The binder covered a patch of β-strands and adjoining loops on bacterial ferrous iron transport protein A, where hydrophobic side chains lay beside charged and polar ones. It was an antibody Fv, and residues are numbered sequentially along each chain. All structures and binding outcomes were computed, and none came from experiment.

Target sequence: MPETKILKLSEMKTNEKARIKSYSAKGLLKQKLYNMGFIPGSEILMVRTAPLMDPIEVMVQNYFVTIRRTEAKIIEVELI

Starting design: VH: QVQLQESGPGLVKPSETLSLTCTVSGFSISGQEWHWVRQAPGKGLEWLGVISGSGVTDYNTPFTSRLTISVDTSKNQFSLKLSSVTAADTAVYYCARLKFGAFDHWGQGTLVTVSS VL: EIVLTQSPDFQSVTPKEKVTITCRASQSIGIFLHWYQQKPDQSPKLLIKHASMLVSGIPSRFSGSGSGTDFTLTINSLEAEDAATYYCQQSADDSLTFGQGTKLEIK

In silico complex, binder last:
Amino acid sequence: MPETKILKLSEMKTNEKARIKSYSAKGLLKQKLYNMGFIPGSEILMVRTAPLMDPIEVMVQNYFVTIRRTEAKIIEVELI
Amino acid sequence: QVQLQESGPGLVKPSETLSLTCTVSGFSISGQEWHWVRQAPGKGLEWLGVISGSGVTDYNTPFTSRLTISVDTSKNQFSLKLSSVTAADTAVYYCARLKFGAFDHWGQGTLVTVSS
Amino acid sequence: EIVLTQSPDFQSVTPKEKVTITCRASQSIGIFLHWYQQKPDQSPKLLIKHASMLVSGIPSRFSGSGSGTDFTLTINSLEAEDAATYYCQQSADDSLTFGQGTKLEIK
């Protein structure tokens, strides 16, 4: 079977849109990501990112939120 | 409430270095993008460059050889140096914060005149 | 570099009339266009972000529309205090750019 192409949220470019596939998180980090709207199946729009700049700025569930690159590195997305 | 205030000399001689400081109050400089924008008299707005609170910079292409932006987190300030100035560098200089791609807070601006 | 071209450069308008200002991008910028008002001897003030989102505290007579390359700022019932220069700005690229400005005067 062909493999599904997966990117990390931290690898998205400005103005790209994607759907959250998965991430492994426990405890407080999982609660934080859920409360910010990072739920599998949700769409994300990359609003502003630049190499080495932190935090990055996205829109998820029609809300503008910031996320640290260390957090974005664990979130797997599929471009749409 | 976030406030930005530019400070520095208003008159600079040709070939010398223009130096300005932006003091940020009401918010920590860390974790945000801090920009310099200028406006020559009677002209439009020109983006110069950005510094993050961690010191990462990006400069507009025409200025890469002359522009230095720096940050001092202990003073909650960021600064601009523009070397080898000419009359073309006469402008009002603004510091500003960028959030989600838009400049939501601006300093009041300071006029810098380059003249002999 | 993404070039923003505003139209018109200058407009003289009657109070209470509807005013339309356009901004055209040299390539698609999605919704990443923002509008500013600048009165004489003042710093710019953010009016609209992301093409159509009215900033808190800005009067509802201001609105924005568009996506891609063609964007419009509308003032539905012009007030005297709206005399100013208006700028669009894009954030779709790392190199931020502004339109050349539209100066609005009251007849």

Initially, heavy Phe100 lay against target Val47, Glu57, Phe64, Val65 and Thr66, while heavy Glu33 formed a salt bridge with target Arg48. The light chain covered target Asn15, Leu45, Val47 and Phe64. Each variant was made from, and compared with, the best design so far, called the template.

## Variant 1

According to the prediction, heavy Asp58→Tyr + heavy Lys99→Ile made the binder no better or worse at holding the target. Heavy Tyr58 reached target Pro51, where the aspartate had made no lasting contact, and heavy Ile99 only grazed target Glu57, like the lysine. The template was retained.

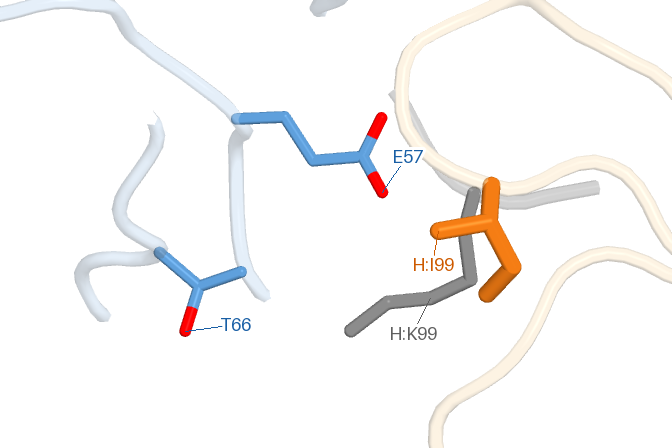
Heavy Lys99→Ile near target Glu57 and Thr66, with the old side chain gray, the new one orange and target residues blue. Throughout, dashed lines are the polar contacts of just the one model drawn; the text counts only contacts that most of the models share.

## Variant 2

With heavy Val56→Arg + light Phe32→Leu, the binder was expected to bind far better. Heavy position 56 stayed against target Leu52. The smaller light Leu32 kept target Asn15 and Val47 but gave up Leu45, so any benefit there probably came from a better fit. Both edits entered the template.

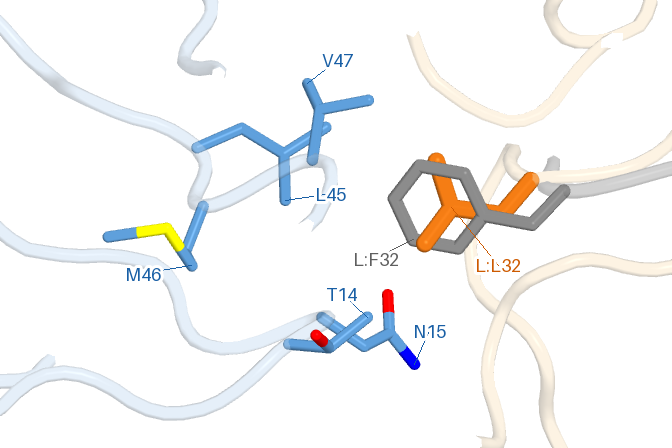
Light Phe32→Leu near target Asn15, Leu45 and Val47.

## Variant 3

The modelled complex carrying heavy Glu33→Asp + heavy Lys99→Arg + heavy Phe100→Tyr + light Ala92→Gln bound far less tightly than the template. Heavy Asp33 still paired with target Arg48 but no longer packed against it or target Met53. Heavy Arg99 lost the lysine's salt bridge to target Glu57, and heavy Tyr100 lost target Val47. A hydrogen bond from light Gln92 to target Asn15 evidently did not compensate.

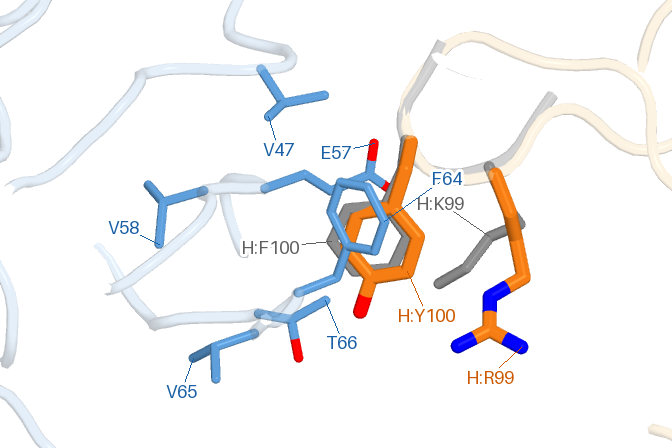
Heavy Phe100→Tyr + heavy Lys99→Arg near target Val47, Glu57 and Phe64.

## Variant 4

Heavy Gly101→Gln + light Ala92→Val made the predicted hold on the target far worse. Heavy Gly101 had skimmed target Arg48 and Glu57, and light Ala92 had rested on target Asn15. Larger side chains may have crowded the interface, but the variant could not be placed reliably enough to tell.

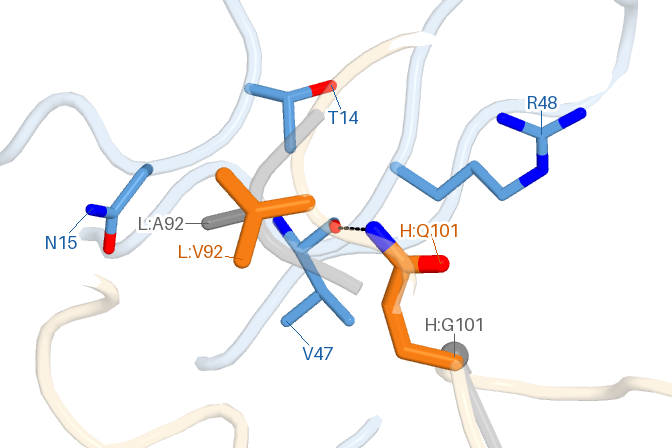
Heavy Gly101→Gln + light Ala92→Val with target Asn15, Val47 and Arg48.

## Variant 5

With heavy Arg56→Trp + heavy Lys99→Tyr + light Leu32→Val + light Ala92→Leu, binding was expected to be much worse. The replaced residues had touched target Leu52, Asn15 and Val47 and supplied the salt bridge to target Glu57, which tyrosine cannot form. No dependable arrangement emerged, so the loss could not be apportioned.

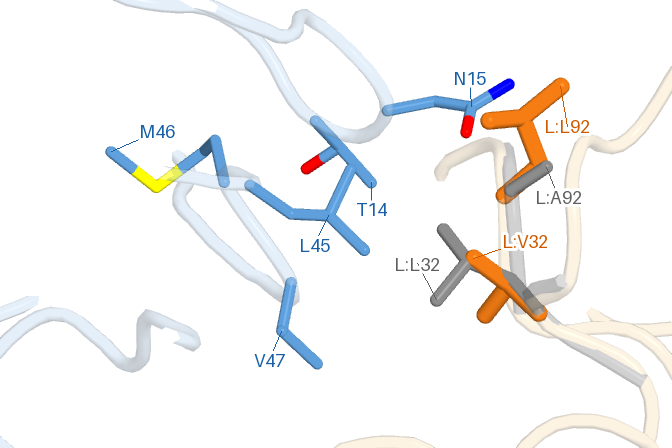
Light Leu32→Val + light Ala92→Leu, laid onto the template's pose, near target Asn15, Leu45 and Val47.

## Variant 6

The complex with heavy Gln32→Asn + heavy Arg56→Val + heavy Thr57→Ser + light Asp93→Ser was computed to bind about as tightly as the template, which was kept. Heavy Val56 touched target Met53 as well as Leu52, while the other edited positions made little or no contact before or after. Because valine returned without apparent cost, light Leu32 was the likelier source of the gain in variant 2.

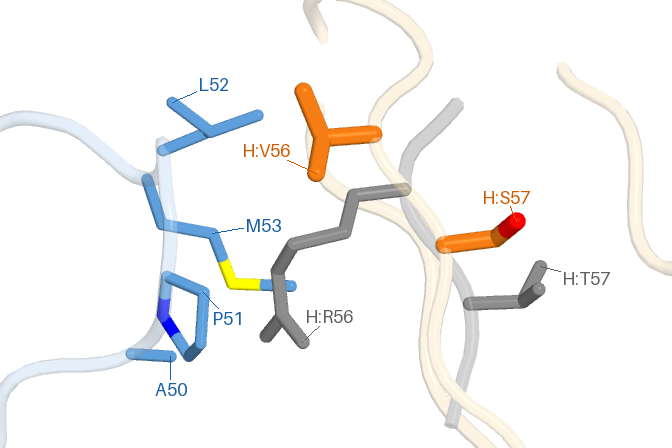
Heavy Arg56→Val + heavy Thr57→Ser near target Pro51, Leu52 and Met53.

## Variant 7

In the prediction, heavy Glu33→Asp + light Ala92→Gln made the binder worse at holding the target. Light Gln92 again hydrogen-bonded to target Asn15. Heavy Asp33 kept its salt bridge but lost packing on target Arg48 and Met53, and heavy Lys99 lost its bridge to target Glu57. Glutamate's extra methylene may therefore have mattered, although neither edit was tested alone.

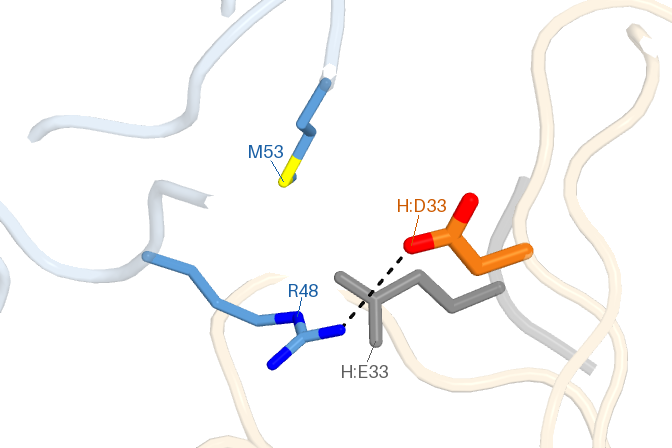
Heavy Glu33→Asp near target Arg48 and Met53.

## Variant 8

With heavy Gln32→Arg + light Ile29→Val, the binder was predicted to bind better. The glutamine had made no stable contact, whereas the longer, positively charged heavy Arg32 took over the salt bridge to target Glu57 from heavy Lys99. Light position 29 still only brushed target Asn15, but light Ile31 gained target Met59. Both edits were carried forward.

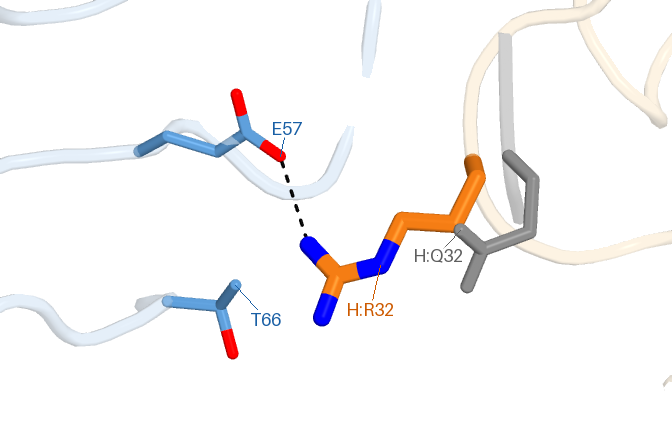
Heavy Gln32→Arg near target Glu57 and Thr66.

## Variant 9

The modelled complex with heavy Glu33→Gln + heavy Phe100→Asp bound far less tightly than the template. Neutral heavy Gln33 lost the salt bridge to target Arg48. Heavy Asp100 kept the backbone hydrogen bond to target Glu57 but forfeited all the ring's packing and brought two negative charges together, probably adding repulsion.

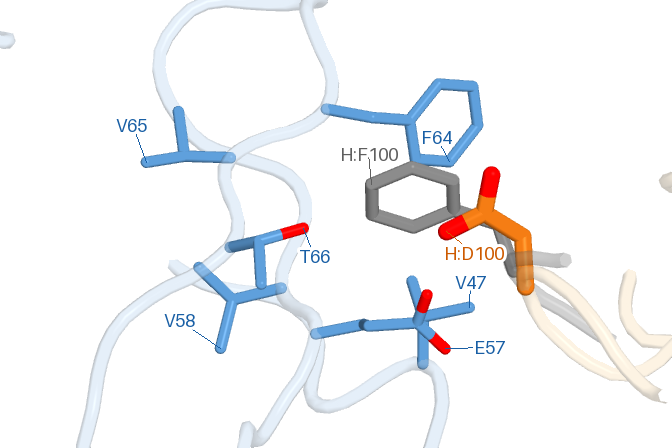
Heavy Phe100→Asp near target Val47, Glu57 and Phe64.

## Variant 10

Heavy Arg56→Asn + light Leu32→Ile weakened the computed hold on the target. Heavy Asn56 added a hydrogen bond to the backbone of target Leu52. However, light Ile32 and heavy Phe100 both lost target Val47, and light Ile31 lost target Met59. Isoleucine branches nearer the backbone than leucine, a shape that may have suited this surface less well.

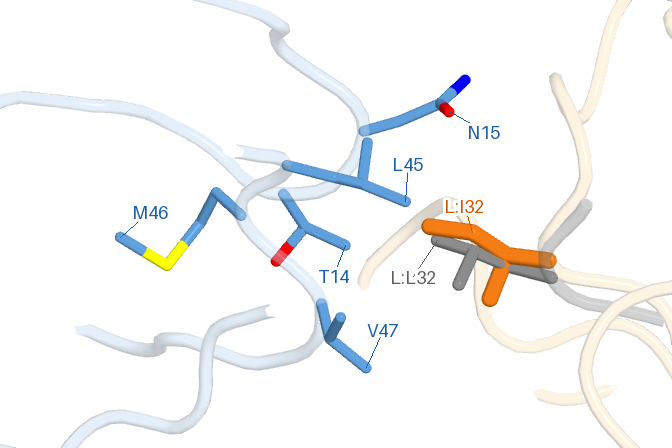
Light Leu32→Ile near target Asn15, Leu45 and Val47.

## Variant 11

With heavy Leu98→Phe + light Gly30→Lys + light Leu32→Ile + light Met53→Gly, the binder was expected to bind far worse. Heavy position 98 stayed on target Arg48, and light Lys30 engaged target Asn15 and Lys17. Light Ile32 exchanged target Val47 for Leu45, heavy Phe100 also left that valine, and light Gly53 lost target Phe64. The lost hydrophobic packing plausibly outweighed the additions.

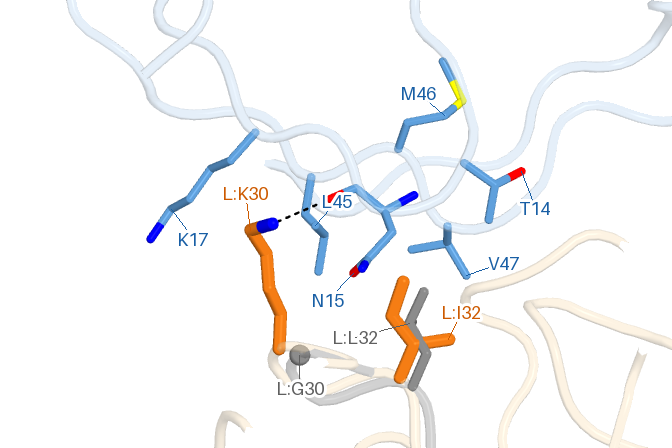
Light Leu32→Ile + light Gly30→Lys near target Asn15, Lys17, Leu45 and Val47.

## Variant 12

The complex with heavy Arg56→Asn + light Leu32→Phe was predicted to bind much less tightly than the template. Heavy position 56 shifted from target Leu52 to Pro51. Light Phe32 regained target Leu45, but light Ile31 lost target Met59 and light Ala92 lost target Asn15. Only light position 32 differed from variant 10, so phenylalanine appeared costlier than isoleucine, perhaps because it displaced its neighbours.

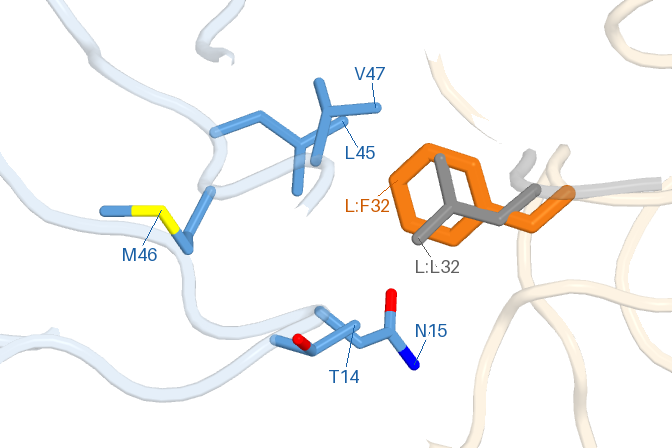
Light Leu32→Phe near target Asn15, Leu45 and Val47.

## Variant 13

According to the prediction, heavy Glu33→Gln + heavy Phe100→Trp left the binder far worse at holding the target. Heavy Trp100 kept the phenylalanine's contacts except target Val65, while heavy Gln33 again lost the salt bridge to target Arg48. New backbone hydrogen bonds from light Ser91 and Asp93 to that arginine apparently fell short of compensating.

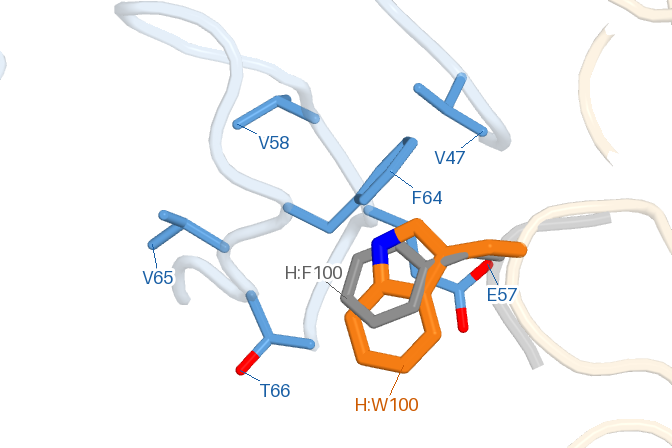
Heavy Phe100→Trp near target Val47, Glu57, Phe64 and Val65.

## Variant 14

With light Ser28→Asn + light Leu32→Tyr, binding was expected to be far worse. Light Ser28 had scarcely reached target Asn15, whereas light Leu32 had sat against target Asn15 and Val47. The variant's placement was too uncertain to assign contacts, though the outcome agreed with a poor fit for aromatic rings at light position 32.

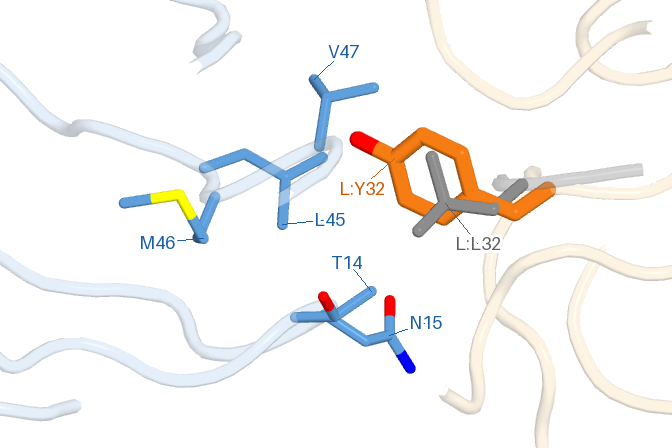
Light Leu32→Tyr with target Asn15, Leu45 and Val47.

## Variant 15

The computed complex with heavy Arg32→Asn + light Leu32→Phe bound far less tightly than the template. The salt bridge to target Glu57 disappeared, leaving heavy Glu33 close to that like charge. Light Phe32 reached target Leu45, but light Ile31 lost target Leu45 and Met59, and light Ala92 lost target Asn15, again suggesting crowding.

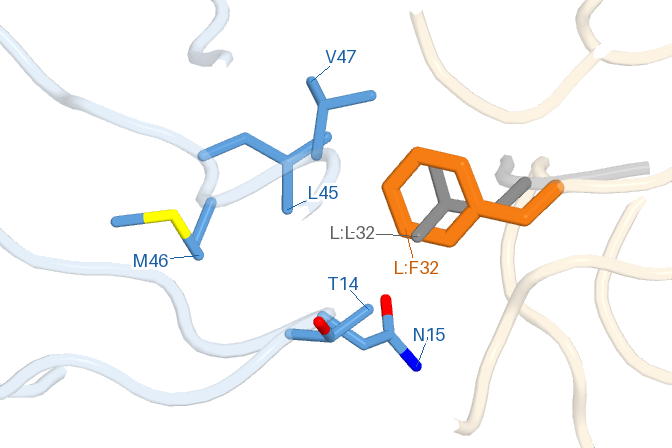
Light Leu32→Phe near target Asn15, Leu45 and Val47.

## Variant 16

Heavy Ala102→Tyr + light Gly30→Thr + light Ser95→Pro + light Leu96→Ile improved the predicted hold on the target. Where glycine had hardly made contact, light Thr30, bearing hydroxyl and methyl groups, hydrogen-bonded to target Asn15 and packed against it and target Leu45. The other edited positions still made little or no contact. Elsewhere, light Ser28 gained a backbone hydrogen bond to target Asn15, light Leu32 reached target Leu45, and light Asp94 formed a salt bridge with target Arg48, although heavy Glu33 lost its packing there. No single edit could be credited, and all four entered the template.

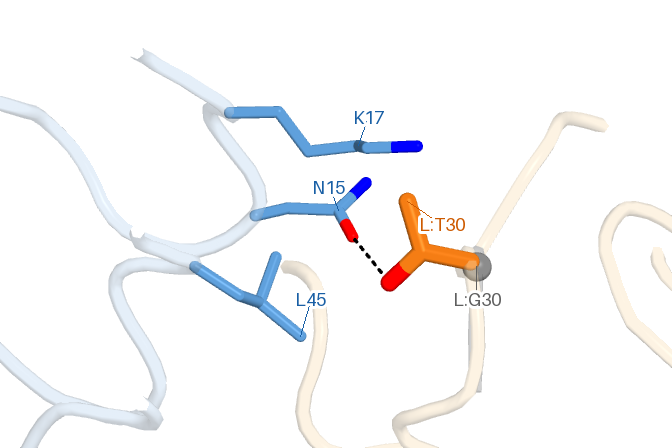
Light Gly30→Thr near target Asn15, Lys17 and Leu45.

## Variant 17

With heavy Arg32→Glu + light Val29→Tyr, the binder was expected to bind far worse. The charge reversal removed the arginine's salt bridge to target Glu57, although heavy Lys99 resumed that pairing. Light position 29 remained marginal to target Asn15, but contacts around it shifted: light Thr30 gained target Lys17, light Ser28 lost its hydrogen bond, and light Leu32 left target Leu45. Either edit could have been responsible.

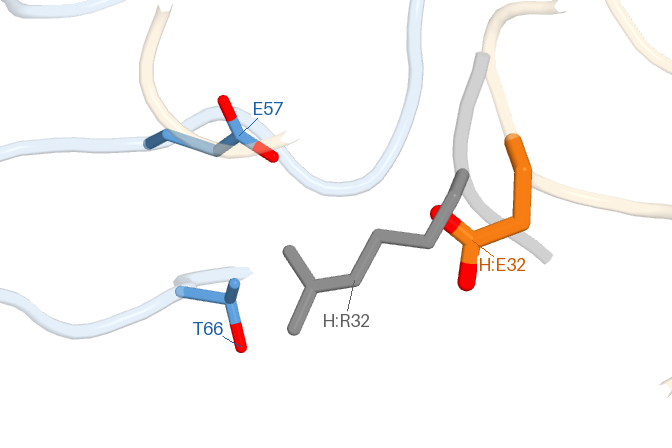
Heavy Arg32→Glu near target Glu57 and Thr66.

## The resulting design

Variant 16 was the best design overall and was predicted to bind far better than the start. It carried heavy Gln32→Arg + Val56→Arg + Ala102→Tyr and light Ile29→Val + Gly30→Thr + Phe32→Leu + Ser95→Pro + Leu96→Ile.

Final design: VH: QVQLQESGPGLVKPSETLSLTCTVSGFSISGREWHWVRQAPGKGLEWLGVISGSGRTDYNTPFTSRLTISVDTSKNQFSLKLSSVTAADTAVYYCARLKFGYFDHWGQGTLVTVSS VL: EIVLTQSPDFQSVTPKEKVTITCRASQSVTILLHWYQQKPDQSPKLLIKHASMLVSGIPSRFSGSGSGTDFTLTINSLEAEDAATYYCQQSADDPITFGQGTKLEIK

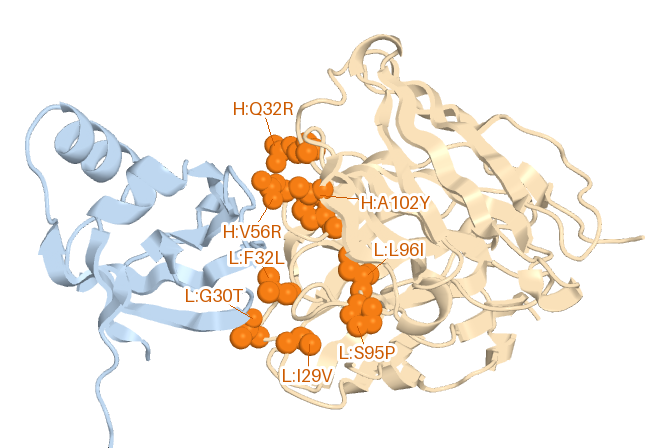
The final complex, with the target pale blue, the binder pale orange and side chains that differ from the start as orange spheres.

Since edits always came in groups, preferences at single positions remained inferences. The predictions favored a hydrophobic centre, with heavy Phe100 on target Val47 and Phe64 to Thr66, light Ile31 on target Leu45 and Met59, and light His50 and Met53 on target Phe64. At light position 32 they favored leucine, spanning target Asn15, Leu45 and Val47. Around this centre they favored complementary charges, with heavy Arg32 facing target Glu57 and heavy Glu33 and light Asp94 facing target Arg48, and compact residues, light Thr30 and Ala92, against target Asn15.

Weaker predicted binding accompanied aromatic or β-branched residues at light position 32, any tested replacement of heavy Phe100 or Arg32, shortening or neutralising heavy Glu33, removing the side chain of light Met53, and enlarging heavy Gly101 or light Ala92. Overall, the predictions favored new hydrogen bonds only where the central packing and charge pairs were preserved.